The target is an RNA methyltransferase from Alphaproteobacteria: MAIDEALSARLRDRLAGLEGVSEKKMFGGLCFMVNGHMVAAASRRNGEGRYLFRIGKENADAAARLGQSEPMIHNGRRMSGFYFVDADDCSDADFAEWMSVAVENAFSLPPKP

The starting binder is an antibody Fv: VH: QVQLQESGPGLVKPSETLSLTCTVSGFSVSLYMAHWVRQAPGKGLEWLGVIFTSGFTEYNTPFTSRLTISVDTSKNQFSLKLSSVTAADTAVYYCARHYKHVLDHWGQGTLVTVSS VL: EIVLTQSPDFQSVTPKEKVTITCRASQSASKHLHWYQQKPDQSPKLLIKHKSELVSGIPSRFSGSGSGTDFTLTINSLEAEDAATYYCQQTFSLPWTFGQGTKLEIK

Structure prediction before any mutation:
């Protein structure tokens, strides 16, 4: 488990000005939440930086259109709506699009206490 | 069968607004990012800007005060407006679809001449 | 902003020759460097994506290679129909940028 300060700062900056933003150590890195729903996380493992985006299961086509992502597998099971993206190869336009879909997904869900 | 087609006036007077429409078929404008690129006669390609699926836009630095890119989901169209044009804005204008980090489909382009 | 510089600007070539066009990026474009062919009065046509991936339907005489800042387009036995202007493009960082172009003409 390794938090990458530069990648985490990038996520934090992208969420700046939104209400309900919080941070939590999860998934081997630093996870960013909106109204209690995960939006994205960043980590570095063996020198490789990764984003994890939660865009929601109904947005799988958005992941396919962006490409260069892997569905999250946890304990042998696919986590619907969760995608890993290589952070060092993620273009700034595609980063912005991943974040936009993830934030929209979080706002579409009822807030958690 | 993905197609993009630019249209608009071929002649625009200096100081007026250049206005173009990109009509698409084979995909929904609400699901894909799109870009505008132009090419002055005999010159290279110049990227103008992008519209994201959220409707947010990013423009190339020289155009930030004059360029508006928009989308009309009911007509399945992208649009471009460039205000306060001069002869330097004479170019062929292209719209193009963003797919997996590339512009995979381009329109045929439309020439806009800025002249008195 | 990533500036792309192509070399050469222009080359007059004989059919069947091997042609090499280079593109140098002012900072890393990662693998997001692409090559287009443009013939007169036509829109650009994508040849190579992500530095080395040949686009479906493009002849195998075209190939691409390179790393983060130094990229090459190769035509391995030029054909007459390859007379065109070639552009590199990066899509790693906004604003997106193109090289200035390389015009190939047949002797």
């Amino acid at each position: 488990m390794a938090i990458d300060e530069a990648l985490s700062a990038r996520l934090r900056d992208r969420l700046a000005g939104l209400e309900g933003v919080s941070e939590k150590k999860m998934f081997g890195g630093l996870c960013f939440m909106v109204n209690g729903h995960m939006v994205a996380a960043a980590s570095r493992r063996n020198g490789e930086g990764r984003y994890l985006f939660r865009i929601g299961k109904e947005n799988a086509d958005a992941a396919a259109r962006l490409g260069q992502s892997e569905p999250m597998i946890h304990n042998g099971r696919r986590m619907s709506g969760f995608y890993f993206v290589d952070a060092d190869d993620c273009s700034d336009a595609d980063f912005a699009e991943w974040m936009s879909v993830a934030v929209e997904n979080a706002f579409s869900l009822p807030p958690k206490p | 069968q993905v197609q993009l087609q630019e249209s608009g006036p071929g002649l625009v007077k200096p100081s007026e607004t250049l206005s173009l429409t990109c009509t698409v078929s084979g995909f929904s404008v609400s699901l894909y990012m799109a870009h505008w690129v132009r090419q002055a006669p005999g010159k290279g390609l110049e990227w103008l800007g992008v519209i994201f699926t959220s409707g947010f836009t990013e423009y190339n630095t020289p155009f930030t005060s004059r360029l508006t890119i928009s989308v009309d989901t009911s007509k399945n169209q992208f649009s471009l407006k460039l205000s306060s044009v001069t002869a330097a804005d004479t170019a062929v204008y292209y719209c193009a679809r963003h797919y997996k980090h590339v512009l995979d489909h381009w329109g045929q382009g439309t020439l806009v001449t800025v002249s008195s | 902003e990533i500036v792309l510089t192509q070399s050469p600007d222009f080359q007059s070539v004989t059919p069947k020759e091997k042609v090499t066009i280079t593109c140098r990026a002012s900072q890393s474009a990662s693998k997001h460097l692409h090559w287009y062919q443009q013939k007169p009065d036509q829109s650009p046509k994508l040849l190579i994506k992500h530095k080395s991936e040949l686009v479906s339907g493009i002849p195998s005489r075209f190939s691409g290679s390179g790393s983060g800042t130094d990229f090459t387009l190769t035509i391995n036995s030029l054909e007459a129909e390859d007379a065109a202007t070639y552009y590199c493009q990066q899509t790693f960082s906004l604003p997106w940028t193109f090289g200035q172009g390389t015009k190939l003409e047949i002797k």

The site is largely acidic. Target helices supply Arg65, Asp92, Ala93, Asp94, Ala96 and Glu97, while loops supply Leu66 to Gln68 and Asp88 to Ser91. Binder residues are marked HC (heavy chain) or LC (light chain) and numbered sequentially along each chain; unmarked residues belong to the target.

No binding measurements enter this document; every structure and effect is predicted. Each mutant is made from, and compared with, the incumbent, the best design so far.

## Mutant 1

The binder is altered by HC p.Tyr99Leu, in CDR-H3, where the tyrosine rests against Arg65. Its predicted grip stays about the same, and the incumbent is kept. Leucine also meets Arg65, suggesting that this contact needs no aromatic ring.

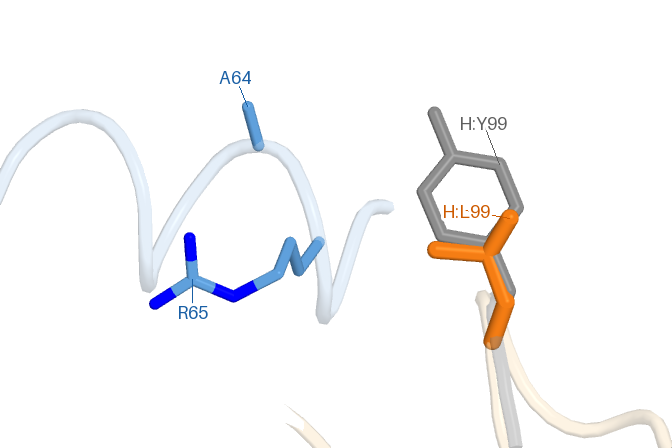
HC p.Tyr99Leu, with the old side chain in gray, the new one in orange, and target Ala64 and Arg65 in blue. In every panel, a dashed line is a polar contact in that particular model; some don't hold up in repeat predictions, and the text doesn't count them.

## Mutant 2

Binding is evaluated for LC p.His50Tyr, at a CDR-L2 histidine that grazes Gln68. The substitution greatly hurts predicted binding. The tyrosine cannot be placed reliably, and the slight original contact does not explain the loss.

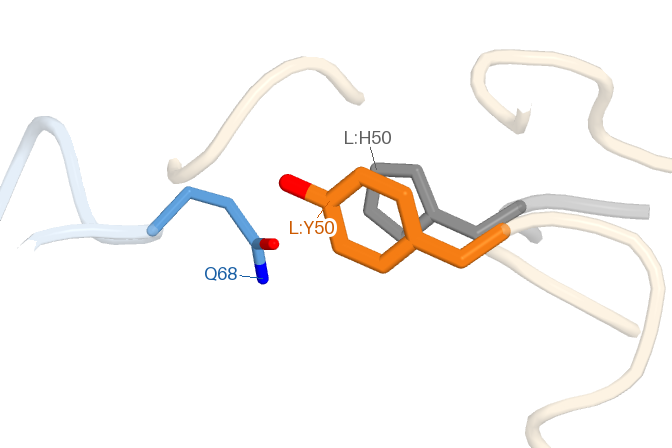
LC p.His50Tyr beside target Gln68.

## Mutant 3

HC p.Phe52Tyr adds a hydroxyl to a CDR-H2 ring lying against Ala93 and Ala96. The computed effect is unfavorable for binding. The new geometry is uncertain, but alanine methyl groups would offer a hydroxyl no hydrogen-bonding partner.

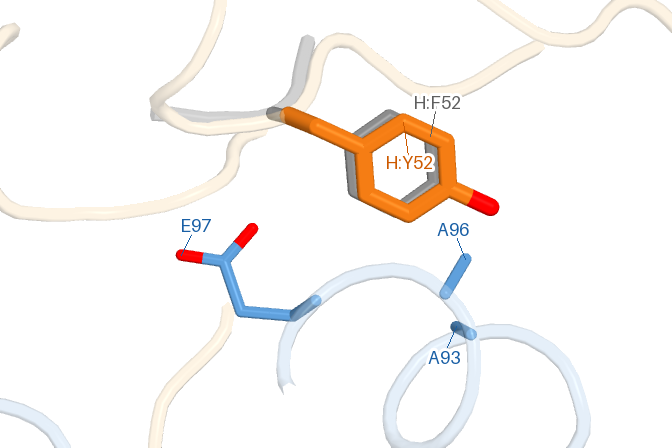
HC p.Phe52Tyr with target Ala93, Ala96 and Glu97.

## Mutant 4

LC p.Leu94Gln replaces a CDR-L3 leucine that contacts Asp92 and Ala93. Given this substitution, predicted binding drops sharply. No dependable arrangement emerges; a polar amide may be a poor replacement for leucine's hydrocarbon surface.

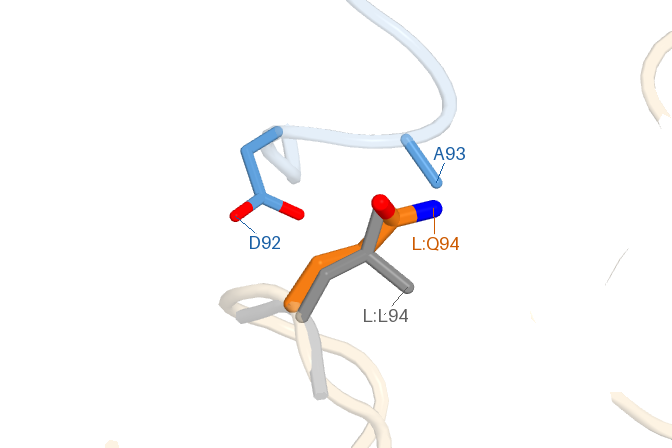
LC p.Leu94Gln, overlaid on the incumbent's pose, with target Asp92 and Ala93.

## Mutant 5

HC p.Leu31Gln is paired with LC p.Phe92Gly. The CDR-H1 leucine lies against Arg65 and hydrogen-bonds to it through its own backbone. The CDR-L3 phenylalanine covers Asp89 and Ser91 and shares a backbone-to-backbone hydrogen bond with Asp92. If both substitutions are introduced, binding is expected to weaken greatly. The new contacts are unresolved. Glycine removes the ring and may loosen the loop, but neither change is tested alone.

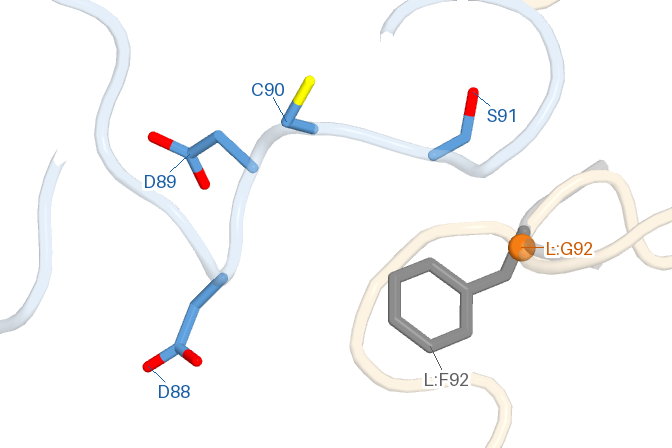
LC p.Phe92Gly with target Asp88, Asp89, Cys90 and Ser91.

## Mutant 6

The binder is altered by HC p.Met33Asp, at a CDR-H1 methionine that leans on Glu97. Its modelled grip is thereby much loosened. The aspartate's placement is unclear, though a shorter, negative side chain could both lose the contact and repel Glu97.

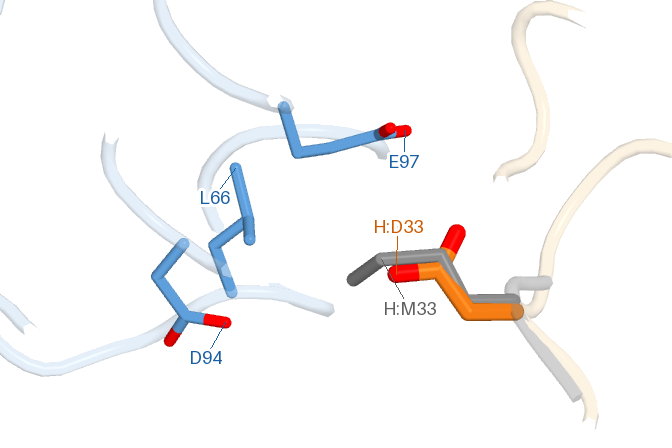
HC p.Met33Asp, overlaid on the incumbent's pose, with target Leu66, Asp94 and Glu97.

## Mutant 7

Binding is evaluated for LC p.Ser30Asn, at a CDR-L1 serine hydrogen-bonded to Asp89. The substitution hurts predicted binding and leaves the geometry in doubt. Asparagine can also donate hydrogen bonds, but its extra length may not suit this spacing.

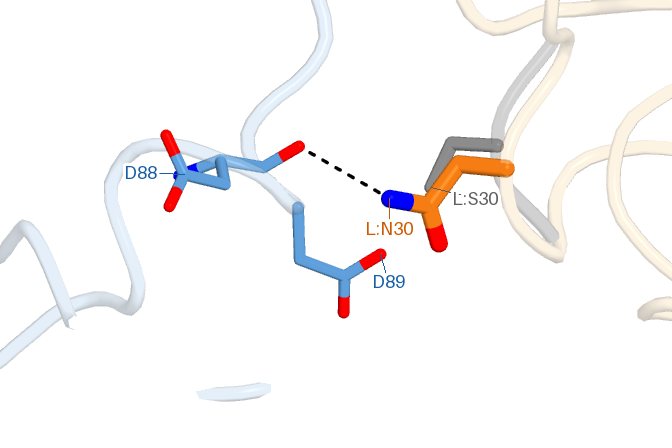
LC p.Ser30Asn near target Asp88 and Asp89.

## Mutant 8

HC p.Tyr32Glu and HC p.Met33Asn replace neighbors that contact Arg65 and Glu97, respectively. The computed effect is strongly unfavorable for binding. Neither new residue is reliably positioned. Loss of packing surface is a plausible cause, although the two contributions cannot be separated.

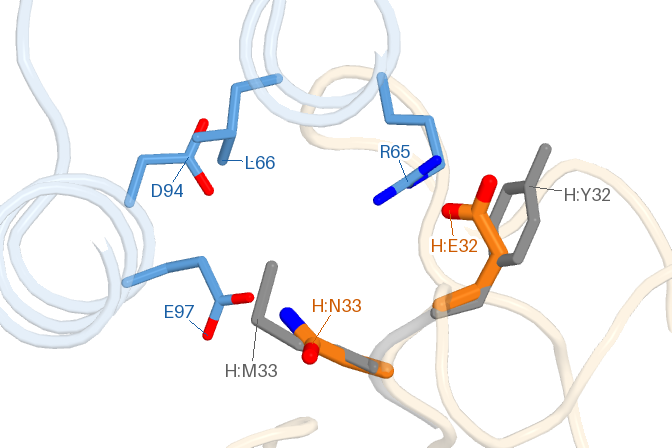
HC p.Tyr32Glu and HC p.Met33Asn, overlaid on the incumbent's pose, with target Arg65, Leu66, Asp94 and Glu97.

## Mutant 9

HC p.Phe52Lys exchanges the ring over Ala93 and Ala96 for a flexible, positive side chain. Predicted binding drops steeply. The resulting contacts are uncertain, but this alanine patch probably prefers a nonpolar partner despite its acidic surroundings.

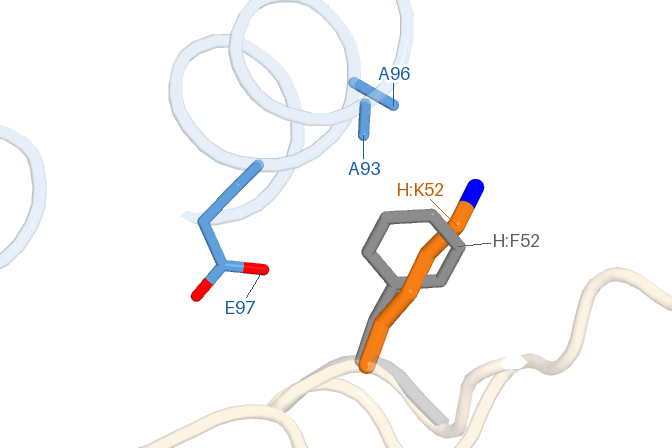
HC p.Phe52Lys, overlaid on the incumbent's pose, with target Ala93, Ala96 and Glu97.

## Mutant 10

If HC p.Met33Val is introduced at the methionine touching Glu97, binding is expected to weaken markedly. No trustworthy structure results. Because valine is also nonpolar, the outcome suggests that methionine's reach and flexibility matter.

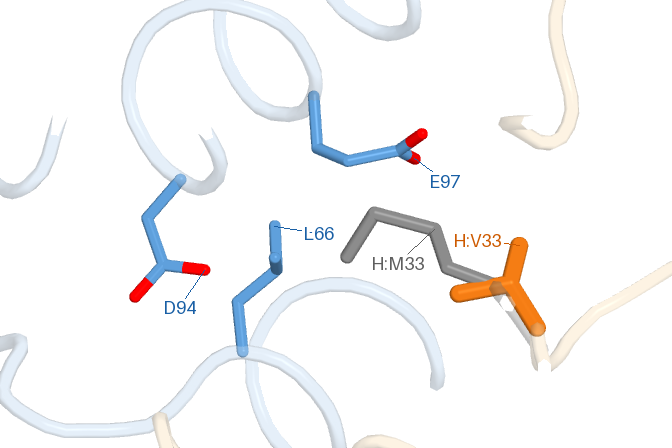
HC p.Met33Val with target Leu66, Asp94 and Glu97.

## Mutant 11

The binder is altered by HC p.Leu31Asp and LC p.Lys31Tyr, at residues resting against Arg65 and Asp89, respectively. Its predicted grip is thereby loosened, with the new contacts undetermined. Losing either leucine's packing or a positive charge beside Asp89 could be responsible.

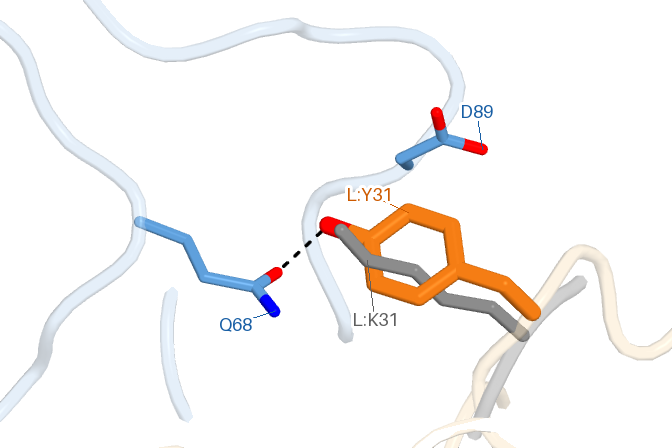
LC p.Lys31Tyr with target Gln68 and Asp89.

## Mutant 12

Binding is evaluated for LC p.Ser93Tyr with LC p.Leu94Asn. The serine only brushes Asp92, whereas the leucine sits against Asp92 and Ala93. The pair severely hurts predicted binding. Its geometry is unsettled; the result echoes the earlier amide at LC 94, but the tyrosine may contribute too.

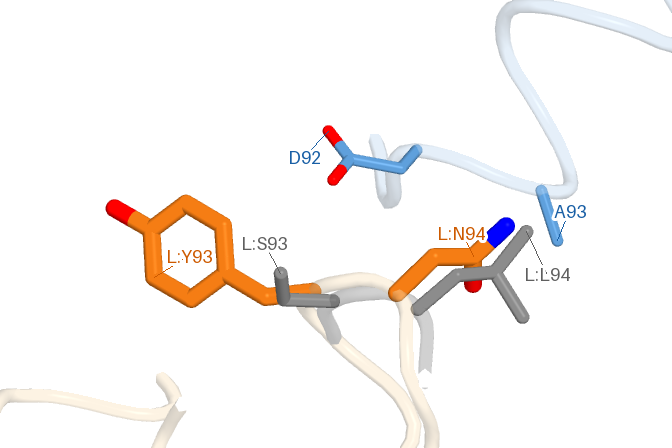
LC p.Ser93Tyr and LC p.Leu94Asn beside target Asp92 and Ala93.

## Mutant 13

HC p.Leu31Val shortens the leucine on Arg65, and LC p.His32Gly removes a side chain hydrogen-bonded to the Asp89 backbone. The computed effect is highly unfavorable for binding. The complex cannot be modelled with certainty. Glycine cannot supply that side-chain bond, but reduced packing by valine may also matter.

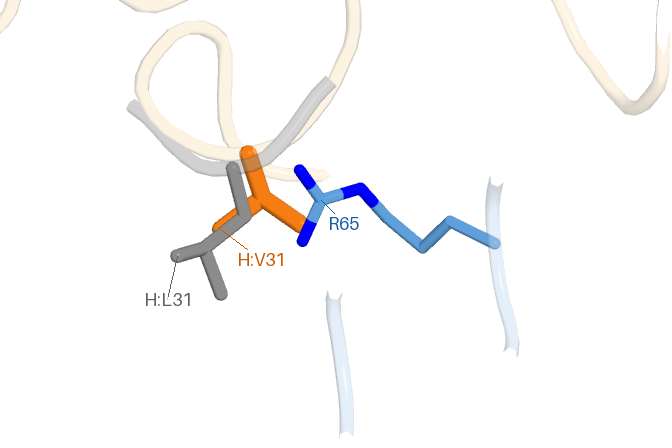
HC p.Leu31Val beside target Arg65.

## Mutant 14

LC p.Leu94Val trims the side chain that meets Asp92 and Ala93. Given this substitution, predicted binding drops substantially. Valine's position is doubtful, but together with the amide mutants it suggests a need for leucine's length and shape as well as its nonpolar character.

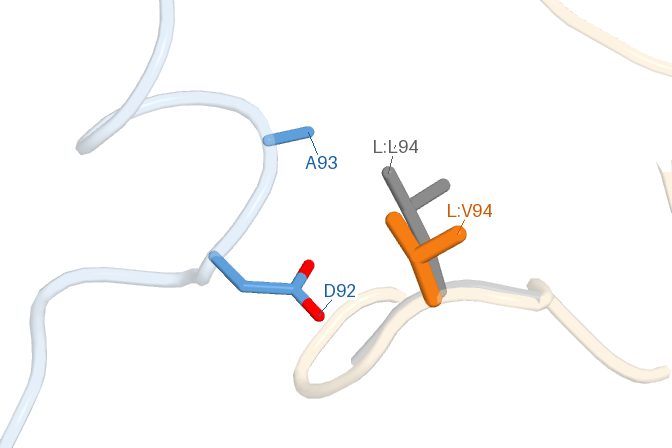
LC p.Leu94Val, overlaid on the incumbent's pose, with target Asp92 and Ala93.

## Mutant 15

LC p.Ser93Lys replaces the serine in marginal contact with Asp92. If it is introduced, binding is expected to improve, and this mutant succeeds the starting design as incumbent. The lysine lies against Asp92, where its longer reach and complementary charge probably both help.

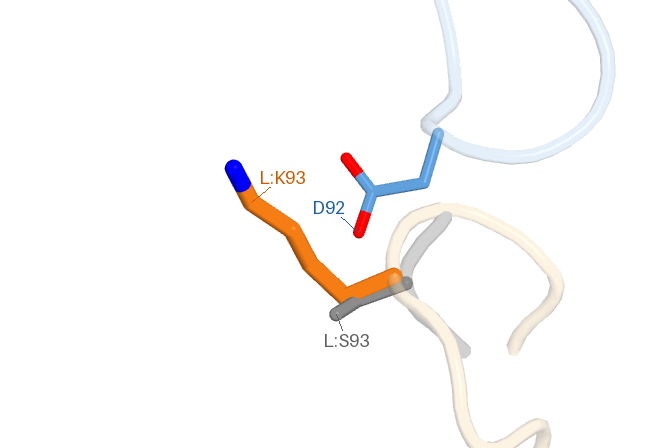
LC p.Ser93Lys beside target Asp92.

## Mutant 16

The binder is altered by HC p.Phe52Leu and LC p.Trp96Glu. In the incumbent, the phenylalanine contacts Ala93, Ala96 and Glu97, while the CDR-L3 tryptophan scarcely reaches Ala93. The predicted grip is greatly tightened, and both substitutions are carried forward.

Leucine keeps only the Ala96 contact, and glutamate remains at the fringe of Ala93. Elsewhere, HC Glu58 gains a salt bridge with Arg14, and LC His32 gains a hydrogen bond to Asp89. HC His101 now bonds to the Leu66 backbone but loses its packing against Asp94. Replacing two bulky aromatics may let the interface settle differently, although neither substitution can be credited alone.

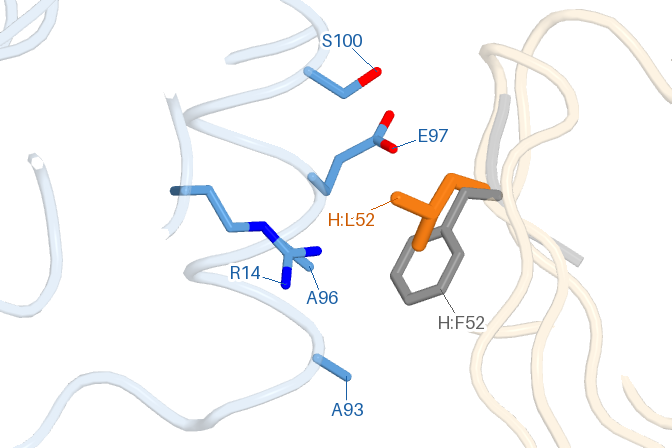
HC p.Phe52Leu with target Arg14, Ala93, Ala96, Glu97 and Ser100.

## Mutant 17

Binding is evaluated for HC p.His101Ser. This CDR-H3 histidine rests on Gln68 and hydrogen-bonds to Gln68, Asp94 and the Leu66 backbone. The substitution helps predicted binding and is retained. Serine preserves only the Asp94 bond, while HC Lys100 settles against Leu66 and LC His32 against Asp89. The smaller residue may permit a closer fit that outweighs the lost contacts.

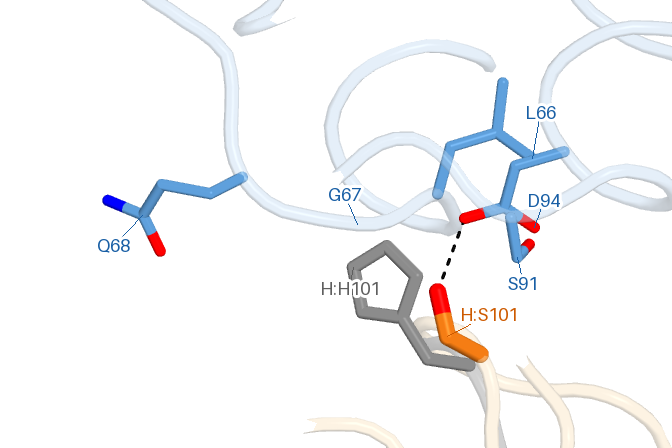
HC p.His101Ser with target Leu66, Gly67, Gln68, Ser91 and Asp94.

## Final design and site preferences

The best design combines HC p.Phe52Leu, HC p.His101Ser, LC p.Ser93Lys and LC p.Trp96Glu. It is predicted to bind far better than the start, and its interface is modelled with confidence.

Its sequence is: VH: QVQLQESGPGLVKPSETLSLTCTVSGFSVSLYMAHWVRQAPGKGLEWLGVILTSGFTEYNTPFTSRLTISVDTSKNQFSLKLSSVTAADTAVYYCARHYKSVLDHWGQGTLVTVSS VL: EIVLTQSPDFQSVTPKEKVTITCRASQSASKHLHWYQQKPDQSPKLLIKHKSELVSGIPSRFSGSGSGTDFTLTINSLEAEDAATYYCQQTFKLPETFGQGTKLEIK

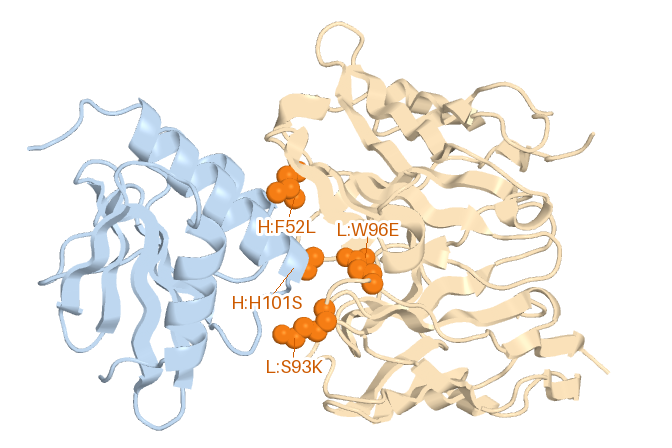
The final complex, with the target in pale blue, the binder in pale orange, and side chains that differ from the start as orange spheres.

The predictions favor positive charges and hydrogen-bond donors facing the target's carboxylates. LC Lys31 and LC Lys93 form salt bridges with Asp89 and Asp92, respectively. LC Ser30 and LC His32 bond to Asp89, HC His98 and the compact HC Ser101 to Asp94, and HC Thr53 to Glu97. Further polar links join HC Glu58 to Arg14, HC Ser54 to Ser100, and HC Lys100 to the backbone of Ala64 and Arg65.

They also favor substantial packing surfaces: HC Leu31, HC Tyr32 and tyrosine or leucine at HC 99 around Arg65, HC Met33 on Glu97, LC Phe92 along Asp88 to Ser91, and LC Leu94 on Asp92. HC 52 appears to need a nonpolar side chain over Ala96, with leucine favored when accompanied by LC Glu96.

The predictions argue against shorter or polar residues at HC 33 and LC 94, tyrosine or lysine at HC 52, asparagine at LC 30 and tyrosine at LC 50. Glycine at LC 32 or LC 92 is also suspect, though only on the evidence of paired substitutions.